The antibody Fv covered a largely helical patch on the S4 domain-containing protein YaaA. On this surface, a methionine and several aromatic side chains lay among acidic residues, a lysine and a serine, with neighbouring loops completing the site.

Target sequence: MVQKIKIDTEYITLGQFLKLAELIDSGGMAKWFLSEYEIKVNGQQDQRRGRKLRAGDKISIQNAGSFEIV

Starting heavy and light chains: VH: QVQLQQSGPRLVRPSQTLSLTCAISGDSVSNRYIIWSWIRQSPSRGLEWLGRTVSLLIWTNDYAVSVKSRITVNPDTSRNQFTLQLNSVTPEDTALYYCARSDLREFGDAFDYWGQGTLVTVSS VL: QSALTQPASVSGSPGQSITISCTGTSSLAKYFDYLSWYQQHPDKAPKVLLYDVSKRLSGVSSRFSGSKSGNTASLTISGLQAEDQADYHCSSRAGPRQIVFGGGTKLTVL

A model of the two together, with the target as the first chain:
């Protein structure tokens, strides 16, 4: 099942996405999470906290599922 | 005010299963971003991390490579505790066993609260 | 065999400073941003002193400080006191979702 994440801006960062998706509770946890779990953006692995995500981007996360920015 | 209270048998025979319980007060085993770990200590190997359980979006369990084939760590939300099972024990599993907590929001992987320790002897 | 190497023992006199090292391979050192230090008195559970290399937990004396350089993390204890006599352990990741402890260091205060 793909969880849809709505944004009201042109983009959000991967770190902001992690908080918005409730995978982390604060921005400070992003470093820990990105060191623990493999993330793919549109099928390509990307562990950069600052990676920009825009509507239509698809994110899959090891042990946490799949997401789409809308 | 977090306290971790351990219980379980102190003598286990070789080939049996070692089972320990860590009861939690002042926190919940199901709190997201809190890691619950088992660690043991022996004179020959020092401190040795064994495994953990954590509730993120789903329960995830991670085990040290050295014991991965024999270990299970389970949360028990109804009793607010978590358990260790270590199968097929040998005398080399004799150690002082600790449960411990990590708060990812505050201290990352660091173990900020520890149980009192349980000395488990594996002997016939 | 611990993947994190600590000296087996160190000693110092009251009022002096001492440093305890914790050394890993270059592959382990990339995780040293998550390194923590523990003090353990006899018959007691370890007590965390520092996390993320150099950050002190509340209630830990400012005499305890941490640093890292290259493949080595260091715990420095200044103004050494008799009560600092204990075992000291470092801990870090050995990879994703794997934790390792150093072999421990016995500090004697002479």
């Amino acid at each position: 099942m793909v969880q849809k994440i709505k944004i009201d801006t042109e983009y959000i960062t991967l770190g902001q996405f992690l908080k918005l998706a409730e995978l982390i509770d604060s921005g400070g946890m992003a470093k820990w999470f990105l060191s623990e779990y493999e993330i793919k953006v549109n099928g390509q692995q990307d562990q950069r906290r600052g990676r920009k995500l825009r509507a239509g981007d698809k994110i899959s996360i090891q042990n946490a599922g799949s997401f789409e920015i809308v | 005010q977090v306290q971790l209270q351990q219980s379980g048998p102190r003598l286990v025979r070789p080939s049996q299963t070692l089972s320990l319980t860590c009861a939690i007060s002042g926190d919940s085993v199901s709190n997201r971003y809190i890691i619950w770990s088992w660690i043991r200590q022996s004179p020959s190997r020092g401190l040795e991390w064994l495994g953990r359980t954590v509730s993120l979006l789903i329960w995830t369990n991670d085990y040290a490579v050295s014991v991965k084939s024999r270990i299970t760590v389970n949360p028990d939300t109804s009793r607010n505790q978590f358990t260790l099972q270590l199968n097929s024990v040998t005398p080399e599993d004799t150690a002082l066993y600790y449960c411990a907590r990590s708060d990812l929001r505050e201290f990352g992987d660091a173990f900020d609260y520890w149980g009192q320790g349980t000395l488990v002897t594996v002997s016939s | 065999q611990s993947a994190l190497t600590q000296p087996a023992s160190v000693s110092g006199s009251p009022g002096q400073s001492i440093t305890i090292s914790c050394t890993g391979t270059s592959s382990l050192a990339k995780y040293f941003d998550y390194l923590s230090w523990y003090q353990q008195h006899p018959d007691k559970a370890p007590k965390v002193l520092l996390y993320d290399v150099s950050k002190r937990l509340s209630g830990v004396s400012s005499r305890f400080s941490g640093s890292k350089s290259g493949n080595t993390a260091s715990l420095t204890i200044s103004g050494l006191q008799a009560e600092d006599q204990a075992d000291y352990h470092c801990s870090s990741r050995a990879g994703p979702r794997q934790i390792v402890f150093g072999g421990g260091t016995k500090l004697t205060v002479l």

All structures and outcomes here were computed rather than measured, so real binding may differ. Residues are numbered sequentially along each chain, not by an antibody scheme. Each candidate carried one substitution and was compared with the parent sequence, the best design up to that point.

## Candidate 1: light R93K

With light R93K in CDR-L3, computed binding went up. The arginine had rested against target Trp32 and Glu36, hydrogen-bonded to Ser35 and formed a salt bridge with Glu36. Lysine kept only the salt bridge. This suggested that the charge pairing mattered most, although the contacts did not explain why lysine did better. The candidate became the parent sequence.

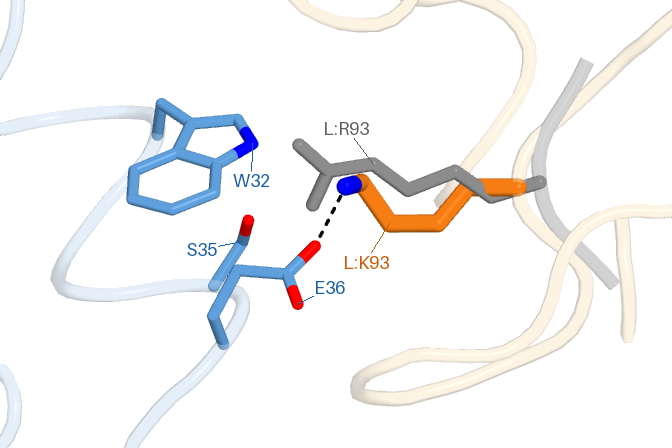
Light R93K, with the old side chain in gray, the new one in orange, and target Trp32, Ser35 and Glu36 in blue. In every panel, a dashed line is a polar contact in that particular model; the text goes by what most predictions agree on, which may be fewer bonds.

## Candidate 2: light Y34N

Light Y34N in CDR-L1 left computed binding about the same. In the parent sequence the tyrosine lay against target Lys31, which the smaller, polar asparagine only grazed. That contact seemed to contribute little, and the substitution was not kept.

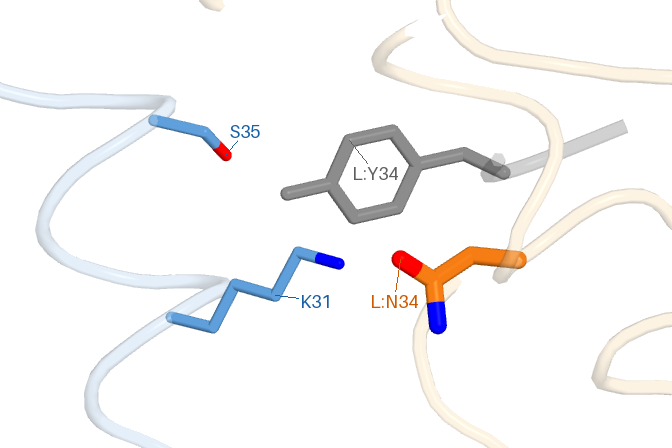
Light Y34N beside target Lys31 and Ser35.

## Candidate 3: heavy Y33I

Computed binding went down with heavy Y33I in CDR-H1. The tyrosine had hydrogen-bonded to the backbone of target Glu22 and covered Ile24, Asp25 and Met29. Isoleucine, shorter and without a hydroxyl, reached only Asp25 and Met29, and heavy Arg32 also lost its salt bridge to target Glu22. The aromatic side chain probably suited this spot through its greater reach, and tyrosine stayed.

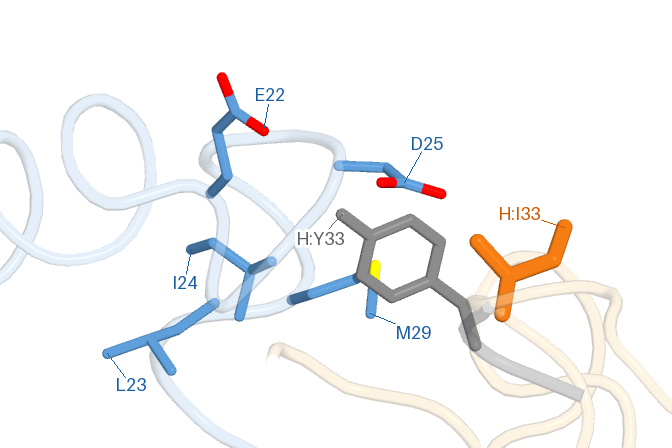
Heavy Y33I with target Glu22, Ile24, Asp25 and Met29.

## Candidate 4: heavy L57Y

Heavy L57Y in CDR-H2 made no appreciable difference to computed binding. Leucine had contacted target Leu23 and Phe67, whereas tyrosine contacted Leu23 and Ala64. One set of nonpolar contacts apparently stood in for another. The parent sequence kept leucine.

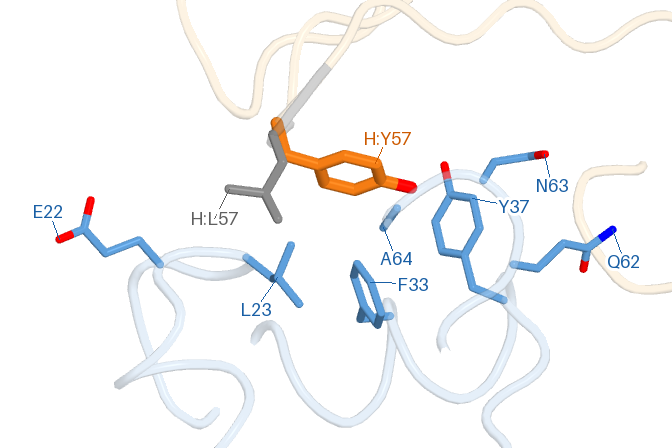
Heavy L57Y among target Leu23, Phe33, Tyr37 and Ala64.

## Candidate 5: heavy R52H

After heavy R52H in CDR-H2, computed binding went down. Arginine had formed a salt bridge with target Glu36, while histidine made no consistent contact with the target. Histidine is shorter and mostly uncharged at neutral pH, which likely made it a poor partner for the carboxylate. Arginine was retained.

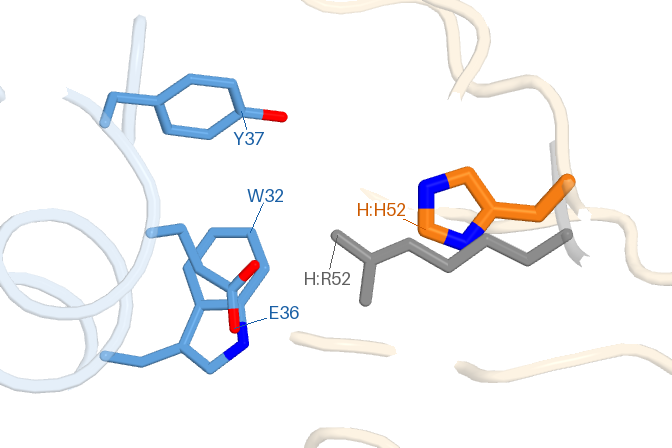
Heavy R52H near target Trp32, Glu36 and Tyr37.

## Candidate 6: heavy R105E

Heavy R105E in CDR-H3 brought computed binding down. The arginine had leaned on target Asp25, but the glutamate could not be placed reliably. Repulsion between acidic side chains was plausible, though there was no dependable geometry to support it. The substitution was dropped.

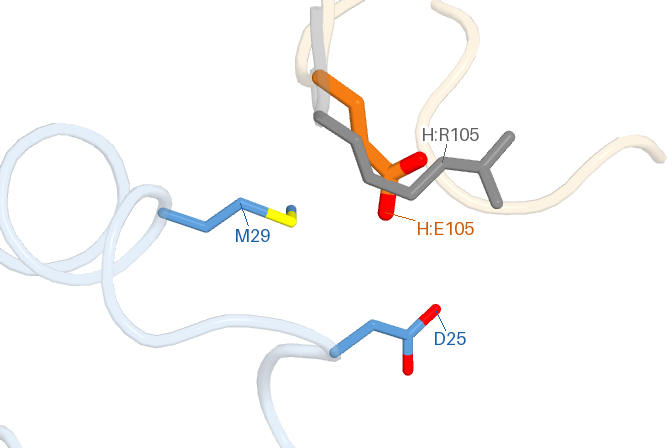
Heavy R105E with target Asp25 and Met29.

## Candidate 7: heavy R52N

Computed binding went down sharply with heavy R52N in CDR-H2. The modelled arrangement was too uncertain to assign new contacts, but a short, neutral asparagine could not reproduce the arginine's salt bridge to target Glu36. Together with the histidine result, this pointed to a need for a long, positive side chain. The parent sequence was unchanged.

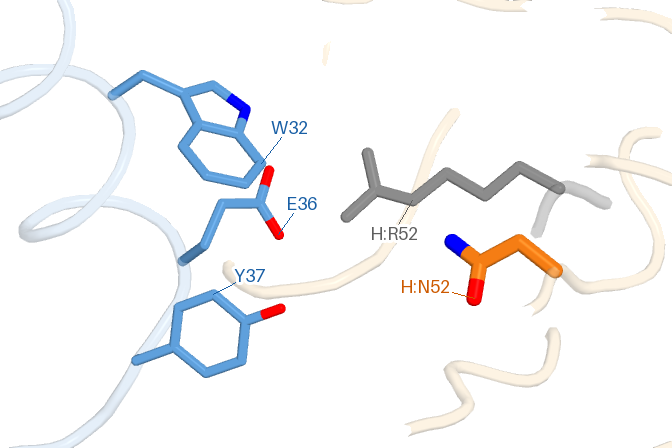
Heavy R52N alongside target Trp32, Glu36 and Tyr37.

## Candidate 8: light Y34T

With light Y34T in CDR-L1, computed binding held roughly steady. Threonine gave up the tyrosine's contact with target Lys31 and found no lasting replacement. As with asparagine, removing the tyrosine appeared to cost little. Threonine was not carried forward.

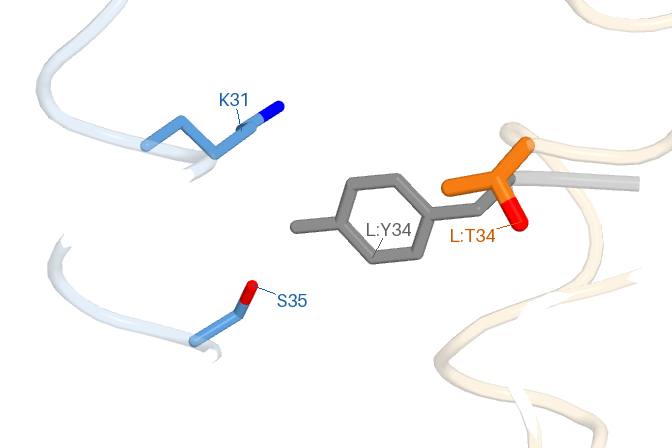
Light Y34T next to target Lys31 and Ser35.

## Candidate 9: light Y34F

Light Y34F in CDR-L1 sent computed binding up. Where tyrosine had met only target Lys31, phenylalanine lay against Lys31, Trp32 and Ser35. Burying a hydroxyl without a hydrogen-bond partner is costly, so removing it may have let the ring settle closer to the helix. Asparagine and threonine had no ring with which to do this. The candidate became the parent sequence.

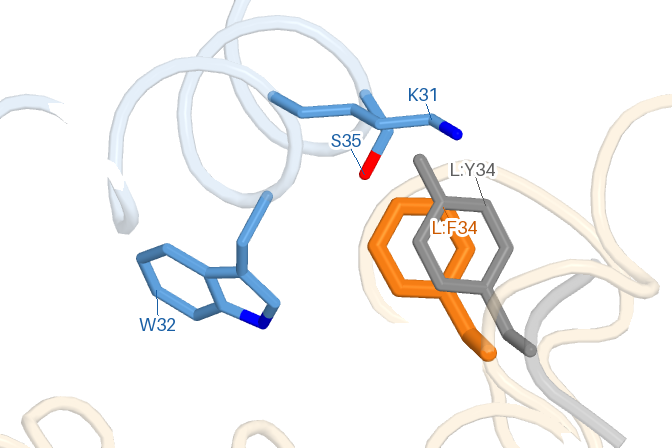
Light Y34F with target Lys31, Trp32 and Ser35.

## Candidate 10: light R97G

Computed binding went up by a large margin with light R97G in CDR-L3. The arginine had pressed against target Glu36 and hydrogen-bonded to that residue's backbone. Glycine lost these interactions but preserved the hydrogen bond from its own backbone to Glu36.

The heavy chain's contacts shifted too. Heavy Leu56 gained target Met29, and heavy Leu57 gained target Phe33 and Tyr37. Meanwhile, heavy Arg32 lost its salt bridge to target Glu22, and heavy Tyr33 let go of target Glu22 and Ile24. Removing a bulky side chain may have allowed the antibody to sit better on the hydrophobic patch, outweighing those losses. Glycine joined the parent sequence.

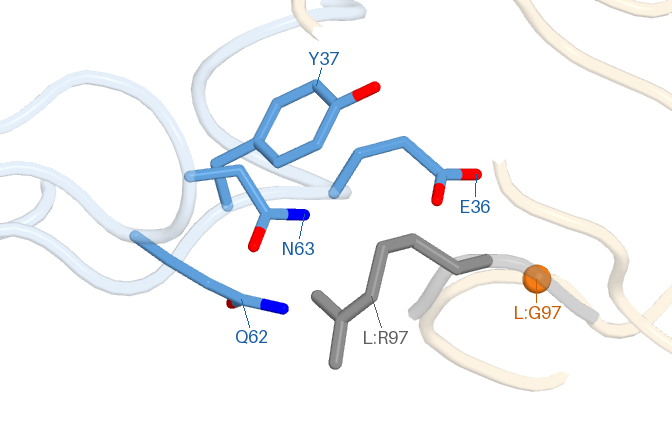
Light R97G near target Glu36, Tyr37, Gln62 and Asn63.

## Candidate 11: light K93V

Light K93V in CDR-L3 drove computed binding down steeply. Lysine had touched target Ser35 and formed a salt bridge with Glu36, whereas valine scarcely reached either. Heavy Leu56 also came away from target Met29, Trp32 and Phe33. Heavy Arg32 and Tyr33 regained their earlier contacts around target Glu22, but this did not compensate. Position 93 seemed to need a positive charge within reach of target Glu36, and lysine stayed.

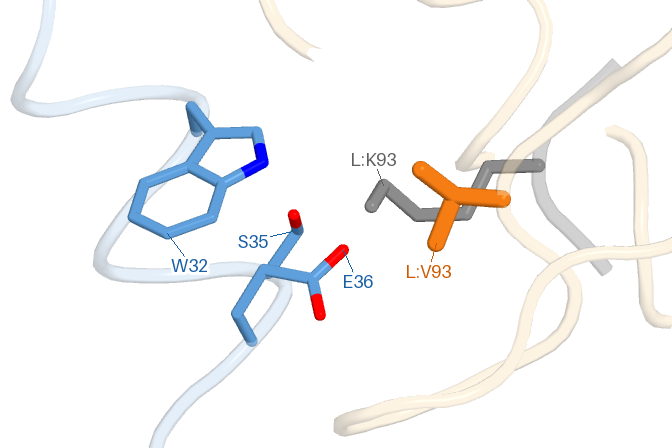
Light K93V beside target Trp32, Ser35 and Glu36.

## Candidate 12: heavy R105T

With heavy R105T in CDR-H3, computed binding went down. Arginine and threonine each only brushed target Asp25 and Met29, so the contacts did not explain the result. Since glutamate had also done worse, longer-range attraction between arginine and the acidic surface was one possibility. Arginine remained.

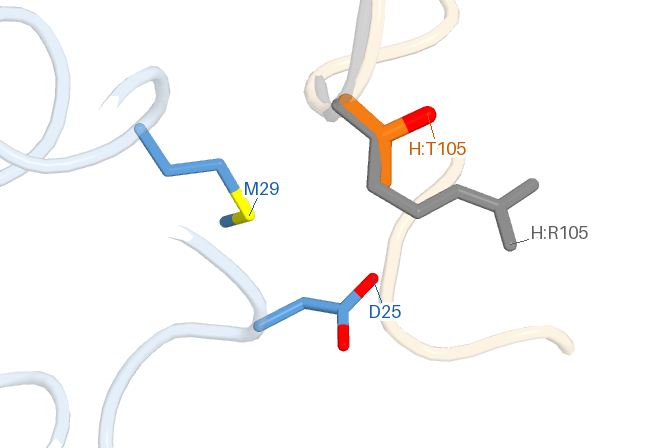
Heavy R105T alongside target Asp25 and Met29.

## Candidate 13: light Y31V

Computed binding was essentially unchanged by light Y31V in CDR-L1. Tyrosine had only skimmed target Ser35, and valine had no persistent contact. Heavy Arg32 gained a hydrogen bond to the backbone of target Leu23 without evident benefit. The parent sequence stood.

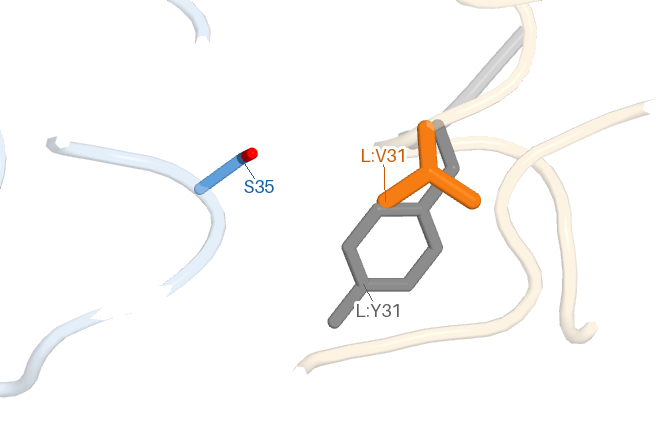
Light Y31V with target Ser35.

## Candidate 14: heavy Y33G

Heavy Y33G in CDR-H1 took computed binding down. Tyrosine had covered target Asp25 and Met29, while glycine made only faint contact with Met29. Heavy Leu57 and Ile58 lost target Asn63, although Leu57 picked up target Leu23. Heavy Arg32 gained a hydrogen bond to the backbone of target Glu22 and a salt bridge with Asp25. Because the tyrosine had no hydrogen bond to the target in this parent sequence, its value probably lay in ring packing. It was retained.

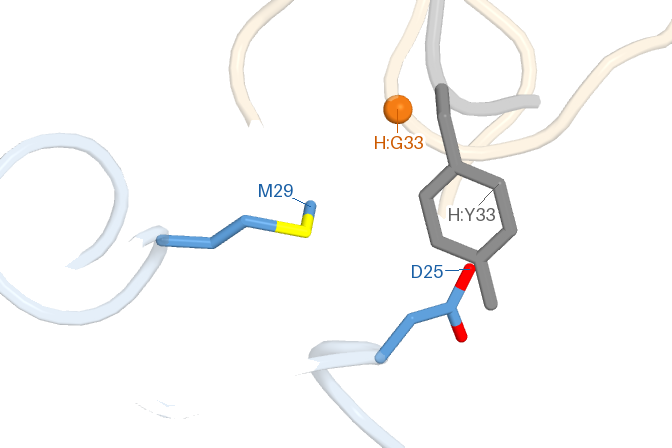
Heavy Y33G near target Asp25 and Met29.

## Candidate 15: light Y31L

After light Y31L in CDR-L1, computed binding stayed about level. Leucine lost the tyrosine's marginal contact with target Ser35. Elsewhere, light Asp52 formed a salt bridge with target Lys31 and heavy Arg32 hydrogen-bonded to the backbone of target Leu23, while heavy Leu56 lost target Trp32. These changes may have offset one another, and leucine was not adopted.

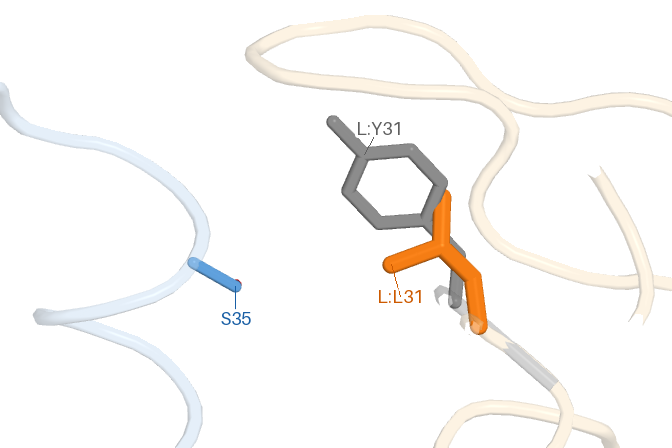
Light Y31L beside target Ser35.

## Candidate 16: heavy L104P

Computed binding went down with heavy L104P in CDR-H3. Leucine had spanned target Met29 and Trp32, but proline held only Trp32. A new hydrogen bond from heavy Arg32 to the backbone of target Glu22 and contact between heavy Leu56 and target Tyr37 did not make up the difference. Proline's shorter reach or its constraint on the loop could have been responsible. Leucine stayed.

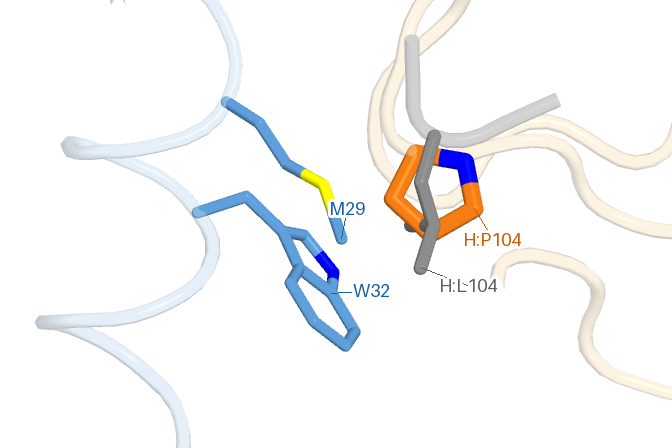
Heavy L104P with target Met29 and Trp32.

## Candidate 17: heavy L57N

With heavy L57N in CDR-H2, computed binding went far down. Leucine had nestled among target Phe33, Tyr37, Asn63 and Ala64, whereas asparagine merely grazed Glu22 and Leu23. Heavy Leu56 traded target Met29 and Phe33 for Tyr37, and heavy Asp62 came near the like-charged target Glu36. Given that tyrosine had been tolerated in an earlier parent sequence, this position likely needed substantial nonpolar surface, which a small amide lacks. The substitution was discarded.

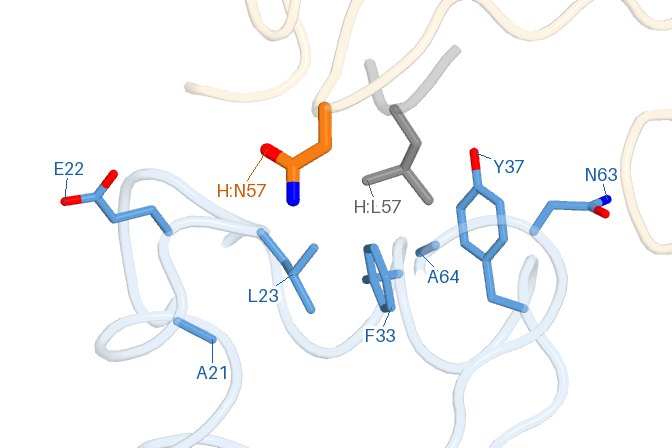
Heavy L57N among target Glu22, Leu23, Phe33, Tyr37, Asn63 and Ala64.

## Candidate 18: light Y31S

Light Y31S in CDR-L1 left computed binding much as it was. Tyrosine's glancing contact with target Ser35 disappeared, and serine made no stable contact of its own. Heavy Arg32 hydrogen-bonded to the backbone of target Leu23, the backbone of light Asp33 bonded to target Lys31, and heavy Leu56 lost target Trp32. With valine, leucine and serine all tolerated, the position appeared peripheral. The parent sequence kept tyrosine.

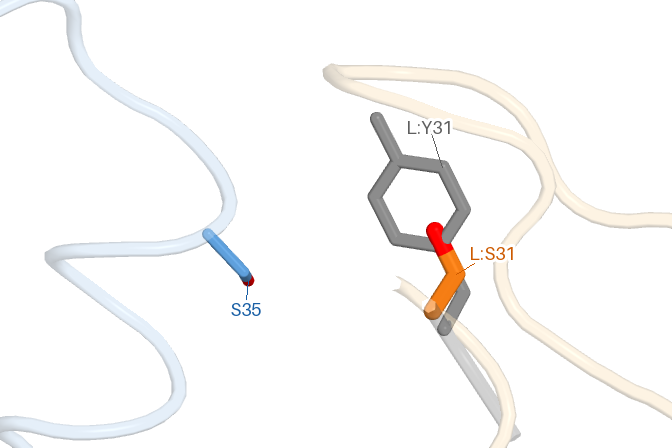
Light Y31S near target Ser35.

## The final design

Candidate 10 was the best overall, combining light R93K, Y34F and R97G with an unchanged heavy chain. Its computed binding was far above that of the starting design, and its interface was predicted with confidence.

Final heavy and light chains: VH: QVQLQQSGPRLVRPSQTLSLTCAISGDSVSNRYIIWSWIRQSPSRGLEWLGRTVSLLIWTNDYAVSVKSRITVNPDTSRNQFTLQLNSVTPEDTALYYCARSDLREFGDAFDYWGQGTLVTVSS VL: QSALTQPASVSGSPGQSITISCTGTSSLAKYFDFLSWYQQHPDKAPKVLLYDVSKRLSGVSSRFSGSKSGNTASLTISGLQAEDQADYHCSSKAGPGQIVFGGGTKLTVL

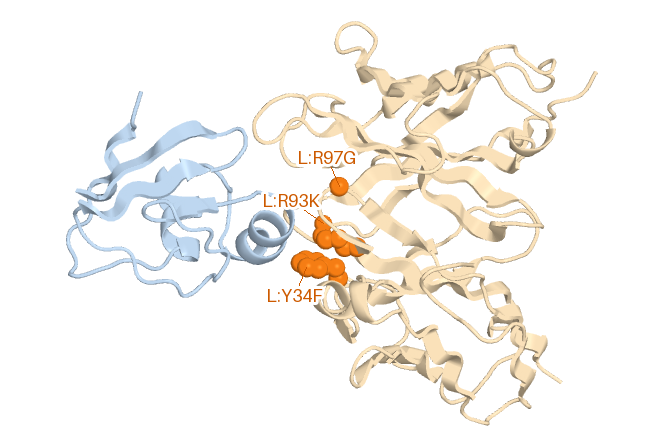
The final complex, with the target in pale blue, the antibody in pale orange and the substitutions light R93K, Y34F and R97G as orange spheres.

## What the predictions favored

The predictions favored nonpolar coverage of target Met29, Trp32, Phe33 and Tyr37. Heavy Leu57 and Leu104 supplied it along with heavy Leu56, which was never substituted itself. Aromatic rings did best at heavy 33, where tyrosine covered target Asp25 and Met29, and at light 34, where phenylalanine met target Lys31, Trp32 and Ser35.

Around target Glu36, the preference was for long, positive side chains, namely arginine at heavy 52 and lysine at light 93. Positive charge did not help everywhere, however: at light 97, glycine kept a backbone hydrogen bond and was predicted to do far better than arginine. Arginine was preferred at heavy 105 for less clear reasons, while light 31 accepted every replacement tried.

The changes to avoid were short or neutral replacements for the salt-bridge partners of target Glu36, a small polar residue at heavy 57, proline at heavy 104, loss of the ring at heavy 33, and glutamate or threonine at heavy 105. Added polar contacts near target Glu22 did not rescue computed binding when coverage of the hydrophobic patch was lost.